# Shaping a minibinder for a DUF6751 protein

The target is a DUF6751 family protein from Oscillospiraceae.

Target sequence: MQLCREAITYYRLDESDRIIEAIPLRGSWFAKSVSGLTDKGLAFAQVVECRIPVENAPDGFAPRAGDMLLRGAPPADAQTAAALKRAHGAATVKAVRDNRRTVLAPHWKLEVV

Starting binder: QYYNPEYEFMYRMAQNGPASISELMLMLAIVEEDEDEEDESEDQRRFRRFLKRLIRRQLRRLLRRA

Predicted starting complex, target first:
């Protein structure tokens, strides 16, 4: 049982949602349920939070909303962002928190859906 | 939102080990980041404070042995 040692693949996308780069990383992957009111009453949704220690990322790593994350290594049979989402459960980065200023353990926190 | 699976994972690492110094430092950073959150229930805050104390205790133990 180890923290931030899980395989994660970060996919950088261009403006046409083509995969420019696939970056294998080690990080954490935690899914949690969040609730909110909708026009049909109380609803629950899954939000995934991922943390990537700076030491596990290549120099110049700069995650952005709109890119994608996949839990695990990059699959050999998926060539498009859409295929990754439909066939492998890849999630879209919704928010990026830059926690590189923390002294103890600089890292990126990503929220994906 | 009832529970935090990240906190439960960290509790298991800190309580049942072994967690390395680097892992404990990351856990402490995560817990300290959450101290700035404004929408936290009393039960969540109490558990976070308990977890922080446990992590600090385990860090002290490992640092004395080093």
């Amino acid at each position: 049982m180890q923290l931030c040692r899980e395989a994660i693949t970060y996919y950088r996308l261009d403006e046409s949602d083509r995969i420019i780069e696939a970056i294998p990383l080690r990080g954490s992957w935690f899914a949690k349920s969040v609730s909110g009111l909708t026009d049909k009453g109380l609803a629950f949704a899954q939000v995934v939070e991922c943390r990537i220690p700076v030491e596990n990322a290549p120099d110049g790593f700069a995650p952005r909303a709109g890119d994608m994350l996949l839990r695990g290594a990059p699959p050999a049979d998926a060539q498009t962002a859409a295929a990754l989402k439909r066939a492998h459960g890849a999630a879209t980065v919704k928010a990026v928190r830059d926690n590189r200023r923390t002294v103890l353990a600089p890292h990126w926190k990503l929220e994906v859906v | 939102q009832y529970y935090n699976p990240e906190y439960e994972f960290m509790y298991r690492m800190a309580q049942n080990g072994p967690a390395s110094i680097s892992e404990l430092m990351l856990m402490l950073a995560i817990v300290e980041e959450d101290e700035d959150e404004e929408d936290e229930s009393e039960d969540q805050r109490r558990f976070r404070r308990f977890l922080k104390r446990l992590i600090r205790r385990q860090l002290r133990r490992l640092l004395r042995r080093a």

All structures and binding outcomes here are computed predictions, not laboratory measurements.

## The middle of helix 2

Binder residue I30, in helix 2, rests against target R51. Would I30S tighten or loosen the grip on the target?

Prediction: Tighten it. This variant becomes the incumbent, the design on which further mutations are made.

S30 still meets target R51. Binder L26, M27 and A29 gain contacts with target H107, L3 and L104, respectively, while binder E33 loses its salt bridge to target R51 and its hydrogen bond to target N99. The smaller side chain may let the helix settle closer.

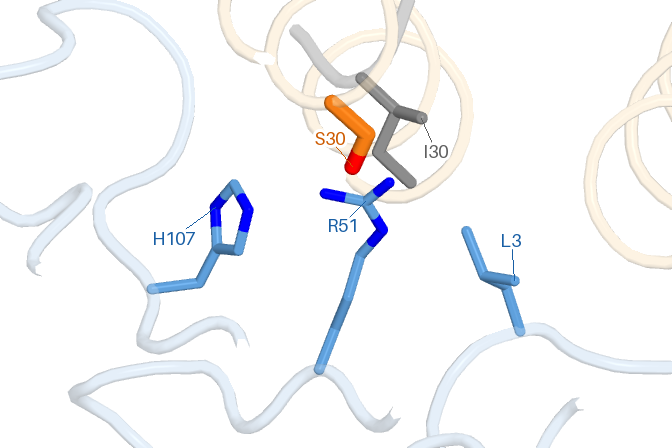
I30S near target L3, R51 and H107, with the old side chain gray, the new one orange and target residues blue. Each close-up shows one of several predicted models, with close polar atoms joined by dashes; the text counts only contacts that most of the models share.

## Helix 1 and the acidic end of helix 2

In helix 1, binder E6 touches target F30 and forms a salt bridge with target R51, close to the target's like-charged E49. Binder F9 lies against target M1, Q2, L3 and F30. How would E6I with F9I affect complex formation?

Prediction: Complex formation is strongly disfavoured, and the incumbent stays.

The variant has no reliable placement on the target. Losing the salt bridge is a plausible cause, but the two mutations cannot be separated.

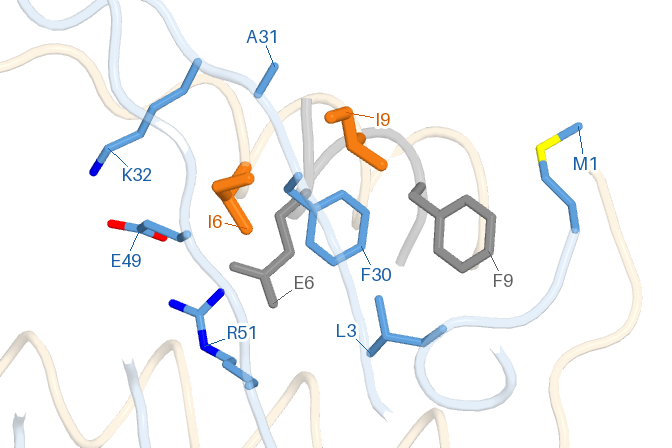
E6I and F9I with target L3, F30, E49 and R51.

The next variant combines P5Y, R12L, E33H and E38Y. In helix 1, P5 touches target K32 and R12 touches target M1. E33, in helix 2, meets target N99 and T102, while E38, in the following loop, pairs with target K109 near target E49. Is this a stronger or a weaker candidate for binding?

Prediction: Much weaker, it seems, so it is dropped.

No dependable bound arrangement emerges. Removing two acids near a basic patch may contribute, though any of the four changes could matter.

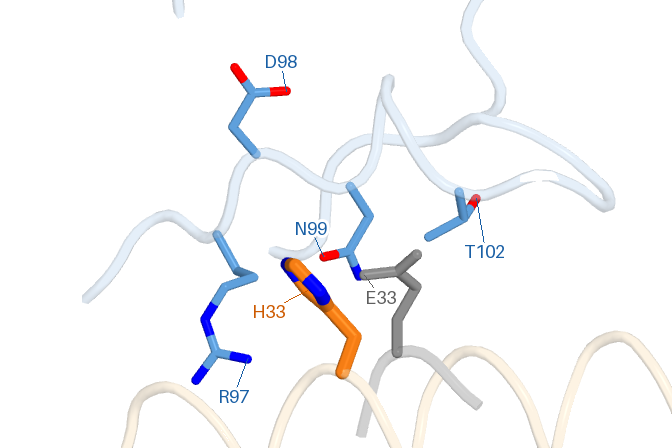
E33H with target R97, N99 and T102.

Binder M25 lies against target L104, and binder S30 against target R51. Further along helix 2, D34 forms salt bridges with target R51 and K109, and binder E38 also pairs with that lysine. Which way does binding move with M25R, S30T, D34N and E38P?

Prediction: Sharply downward. The incumbent holds.

R25 and T30 keep their predecessors' partners, but N34 only grazes target R51 and P38 makes no lasting contact. Binder E37 also loses target R97. Binder E33 gains a salt bridge to target R51, apparently too little to replace the lost charge pairs.

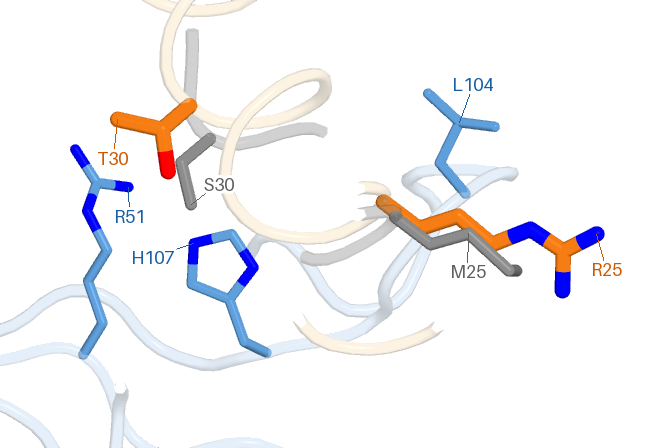
M25R and S30T with target R51, L104 and H107.

Binder E6 pairs with target R51, binder F9 and M13 cover the target's first three residues, and binder A29 touches target L104. Would E6S, F9L, M13V and A29I tighten or loosen the grip?

Prediction: Loosen it greatly, so none is kept.

The new contacts are uncertain. Three smaller side chains may leave helix 1 poorly anchored, or isoleucine may crowd position 29.

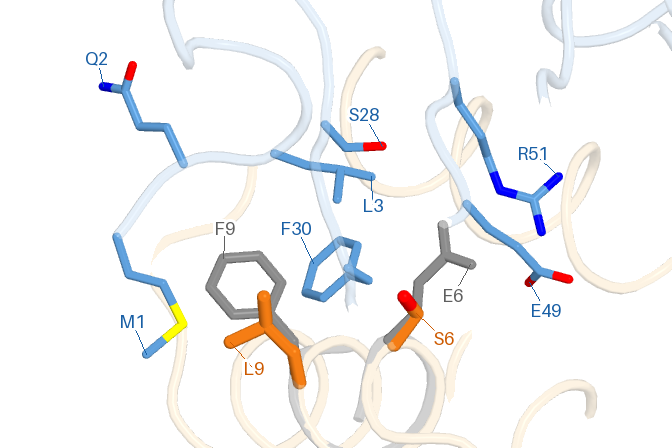
E6S and F9L laid onto the earlier design's pose, with target L3, F30 and R51.

E6G removes the side chain that meets target F30 and R51, while R12V shortens the one touching target M1. What happens to complex formation?

Prediction: It is heavily disfavoured, and the variant is set aside.

The binder cannot be placed with confidence. Glycine forfeits the salt bridge and tends to destabilize helices, though R12V may share the blame.

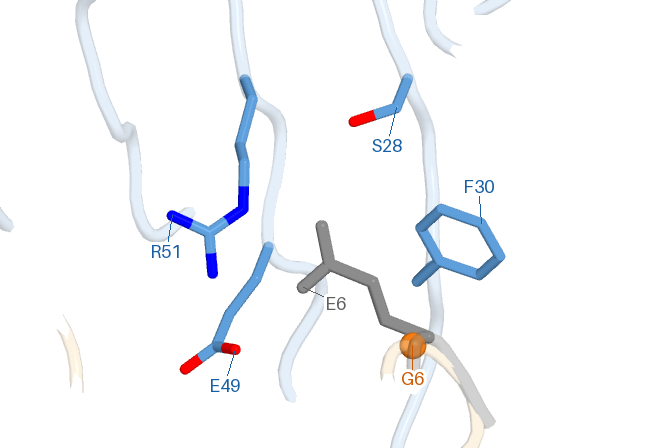
E6G laid onto the earlier design's pose, with target F30, E49 and R51.

E6N replaces an acid paired with target R51, and E33H replaces one beside target N99 and T102. Do they make a stronger or a weaker candidate?

Prediction: Far weaker, it seems. Neither carries forward.

There is no trustworthy complex to inspect. Hydrophobic, tiny and polar replacements for binder E6 have all accompanied large setbacks, suggesting that its charge matters, although none is a lone mutation.

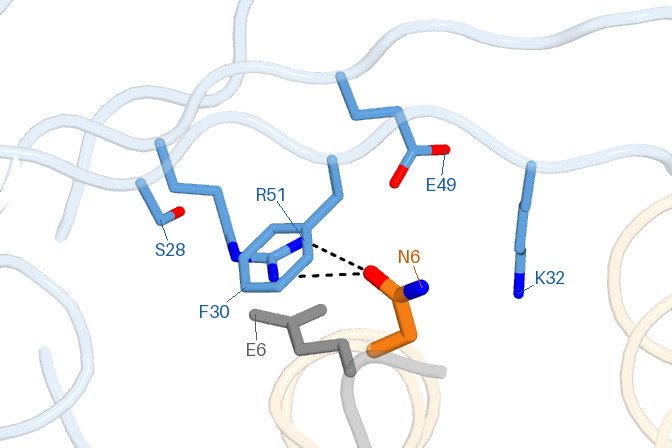
E6N with target F30, K32, E49 and R51.

Binder D34 bridges target R51 and K109. D34N keeps roughly the same shape without the charge. In which direction, if any, does binding change?

Prediction: Downward, by a wide margin. D34 stays.

This mutation alone leaves the binder without a convincing bound position. The likely reason is that the two basic target residues need a negative partner.

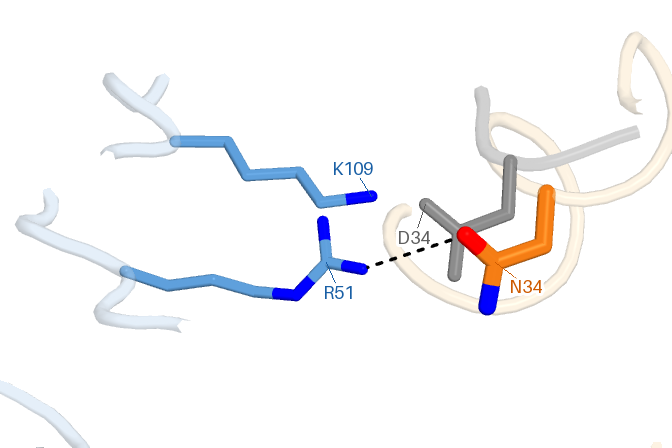
D34N with target R51 and K109.

## Along helix 2 and across to helix 1

Binder L26 nestles among target L3, C4, A105 and H107, whereas binder D36, at the end of helix 2, has no regular partner. Would L26Q with D36Q tighten or loosen the grip?

Prediction: Loosen it considerably. The incumbent remains.

The bound geometry is unresolved. A polar amide probably suits the largely nonpolar site around position 26 poorly, though D36Q could contribute.

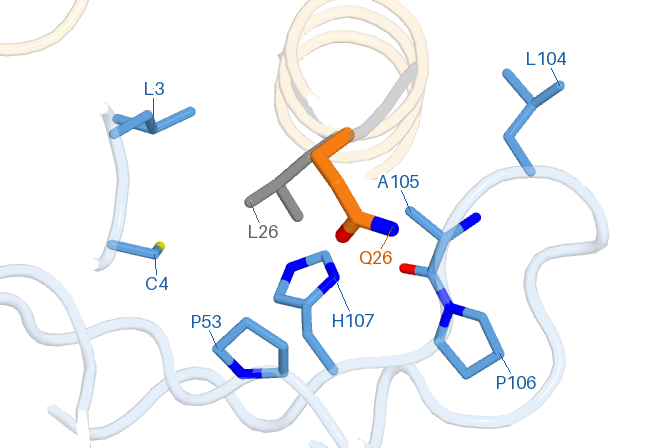
L26Q laid onto the earlier design's pose, with target L3, C4, A105 and H107.

Now take M25K, S30T, E33P and R65A. M25 touches target L104, S30 touches target R51, and E33 meets target N99 and T102. R65, in helix 3, makes no sustained contact. How does complex formation respond?

Prediction: It is strongly disfavoured, and all four are discarded.

No reliable contacts can be read. Proline lacks the backbone hydrogen-bond donor a helix needs, so distortion next to binder D34 is one possible cause.

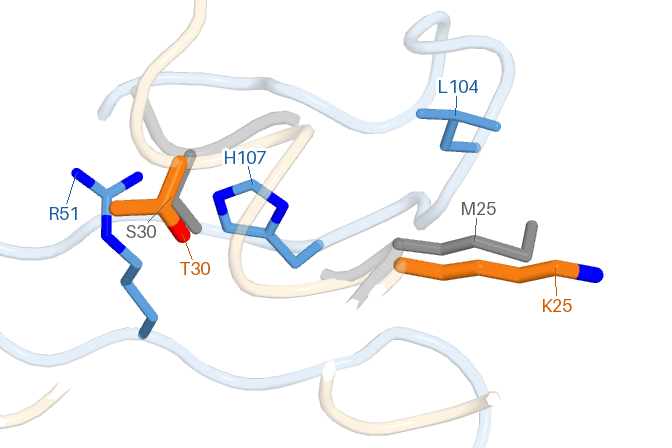
M25K and S30T with target R51, L104 and H107.

Binder F9 and R12 both contact the target's N-terminus, with F9 also reaching target F30. Binder E32 skims target L104, and binder E33 meets target N99 and T102. Would F9I, R12M, E32Y and E33D give a stronger or a weaker candidate?

Prediction: Much weaker, it appears, so the incumbent is unchanged.

With both helices altered and the placement uncertain, the contacts offer no explanation.

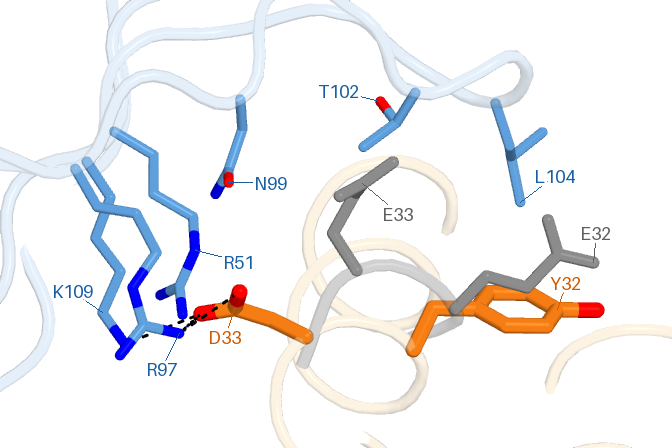
E33D and E32Y with target R97, N99, T102 and L104.

F9Y adds a hydroxyl to the ring beside target M1, Q2, L3 and F30. D34N neutralizes the partner of target R51 and K109. Which way does binding go?

Prediction: Steeply downward. The pair is rejected.

The model finds no dependable fit. Since D34N alone does similar harm, this says little about tyrosine at position 9.

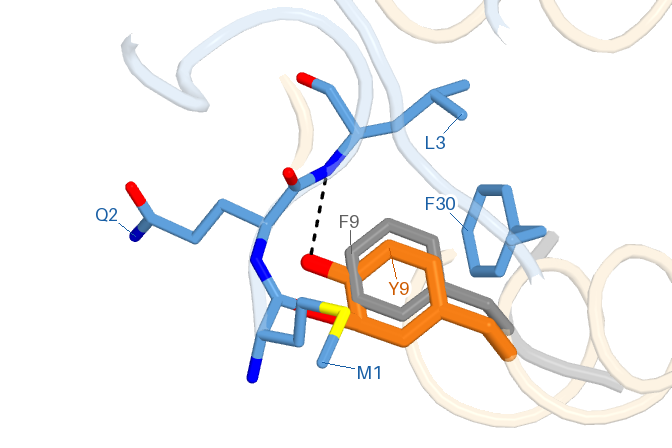
F9Y with target M1, Q2, L3 and F30.

Early in helix 2, binder E23 hydrogen-bonds to the backbone of target L3, while binder D36 has no consistent contact. Would E23D with D36S tighten or loosen the grip?

Prediction: Tighten it. Both join I30S in the incumbent.

D23 only brushes target Q2, L3 and R5, and S36 has no steady partner. Binder D34 and E38 gain salt bridges to target R97 as binder E37 loses its own, and binder M27 eases away from target L3. Rearranged charge pairing may explain the gain, but neither mutation can be credited alone.

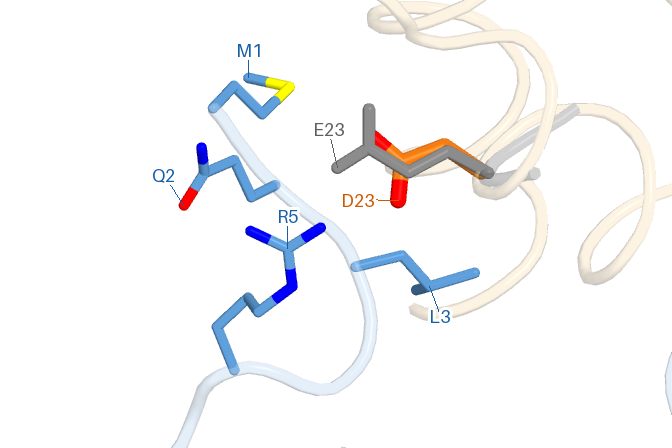
E23D with target Q2, L3 and R5.

Binder D34 now pairs with target R51, R97 and K109. What does D34N do to complex formation in this setting?

Prediction: It strongly disfavours it, so the aspartate is retained.

N34 hydrogen-bonds to target R51 and K109. Binder E33 takes up salt bridges with target R51, R97 and K109, while binder E38 loses target R97. Apparently neither hydrogen bonds nor a neighbouring acid can replace a charge at position 34.

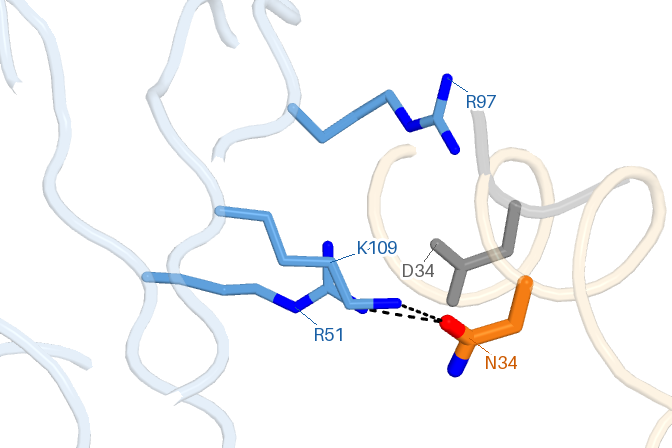
D34N with target R51, R97 and K109.

## The target's N-terminus and the surface around its L104

Binder F9 rests against target M1, L3 and F30, and binder E32 lightly contacts target L104. Do F9E and E32I make a stronger or a weaker candidate?

Prediction: Neither; it seems about equivalent, and the incumbent stays.

E9 keeps only target F30, and I32 still just grazes target L104. Binder D23 gains contact with target Q2 and a hydrogen bond to the backbone of target L3. Target R97 switches from binder D34 and E38 to binder E37. The ring at position 9 looks dispensable here, although these shifts may mask a cost.

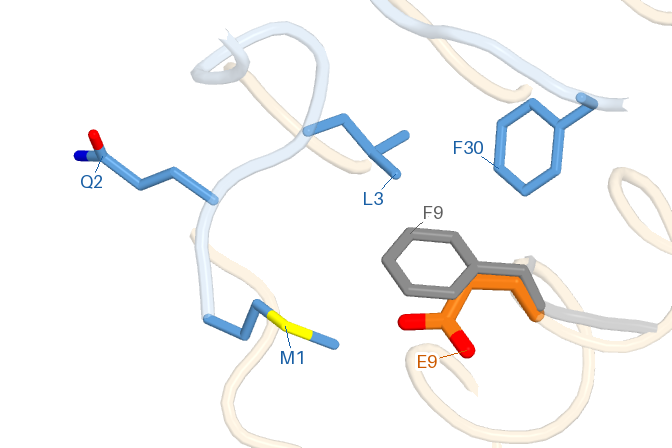
F9E with target M1, L3 and F30.

Binder L26 contacts target L3, C4, A105 and H107, while binder M27 only brushes target L3. Binder P18, in the loop before helix 2, and R56, in helix 3, have no stable partners. Which way does binding move with P18E, L26F, M27I and R56E?

Prediction: Upward. All four enter the incumbent.

F26 keeps the leucine's partners and adds target M1, R51 and P53. I27 settles against target L3, E18 makes a backbone hydrogen bond with target Q2, and E56 remains unengaged. Binder S22 and D23 reach target M1 as binder F9 leaves it, and binder D34 loses its bridge to target R97. Fuller packing around the target's N-terminus plausibly helps, though no mutation is isolated.

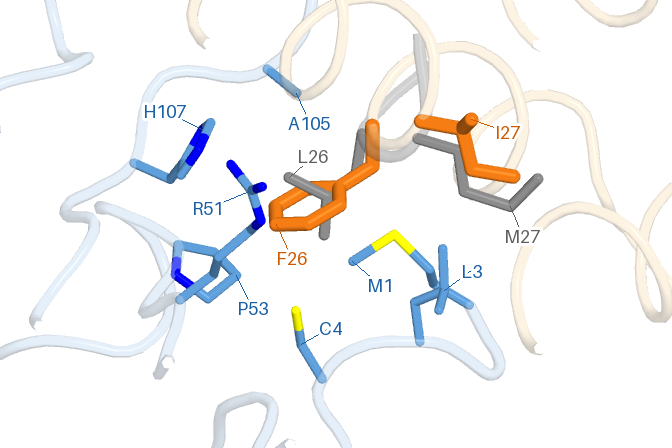
L26F and M27I with target M1, L3, C4, R51, P53 and H107.

Binder M10, in helix 1, has no persistent target contact, while binder M25 leans on target L104. Would M10Y with M25R tighten or loosen the grip?

Prediction: Tighten it. Both are carried forward.

Y10 reaches target L3, and R25 only skims target L104 and A105. Binder A29 gains contact with target L104, while binder F26 loses target P53. Extra burial of target L3 may be the benefit, though R25 could contribute. M25R's presence here suggests it was not the main problem when it accompanied D34N.

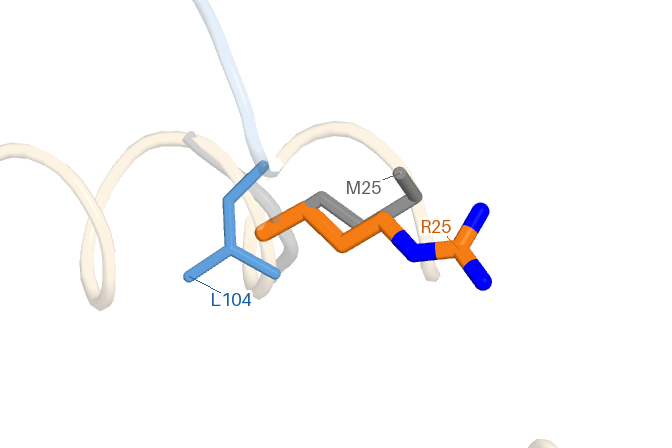
M25R with target L104.

## The target's basic patch

Binder E33 lies against target N99 and T102. E33D keeps the charge on a side chain one carbon shorter. How does it affect complex formation?

Prediction: Complex formation is disfavoured, so E33 stays.

D33 forms salt bridges with target R51 and R97 and still touches target N99, but loses target T102. Binder E37 also stops resting against target R97. The shorter acid may compete with its neighbours for partners, so extra salt bridges need not mean a better interface.

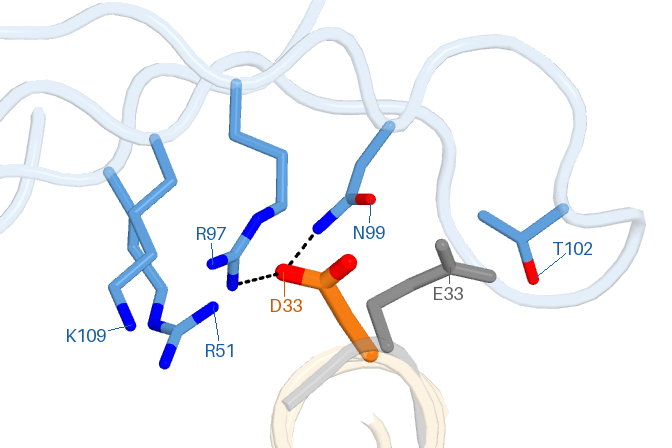
E33D with target R51, R97, N99 and T102.

## The whole interface

The best design carries M10Y, P18E, E23D, M25R, L26F, M27I, I30S, D36S and R56E. It is predicted to bind far better than the start, with a confidently modelled interface.

Final binder: QYYNPEYEFYYRMAQNGEASISDLRFILASVEEDESEEDESEDQRRFRRFLKRLIERQLRRLLRRA

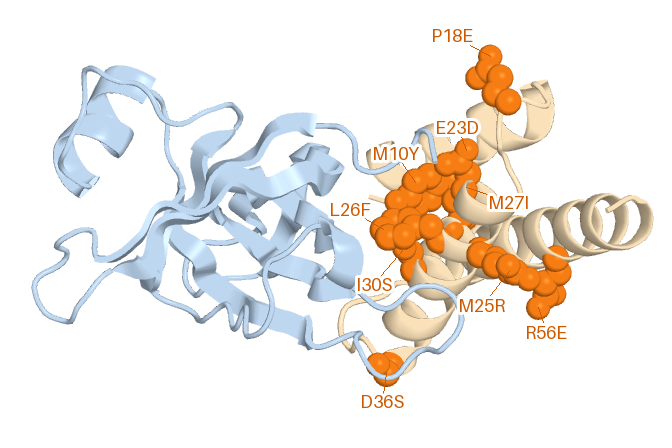
The final complex, with the target pale blue, the binder pale orange and side chains that differ from the start as orange spheres.

The predictions favour a binder that covers the target's N-terminal residues with large, mostly nonpolar side chains. Binder F9, Y10, M13, F26 and I27 surround target L3, with F26 extending to target C4, A105 and H107. Binder D23 adds hydrogen bonds to the target backbone, and binder L28 and A29 cover target L104. The gains in this region come from combined mutations, so they support the arrangement more than any one residue.

The clearest individual preferences lie opposite target R51: small serine over isoleucine at binder position 30, and negatively charged aspartate at 34, which also pairs with target K109. Glutamate is favoured over aspartate at 33. Binder E6 appears worth keeping for its bridge to target R51, and binder E37 supplies an acid for target R97 and K109.

Above all, the predictions argue against neutralizing binder D34. More tentatively, they discourage removing the acid at 6, placing a polar side chain at 26 or putting proline inside helix 2.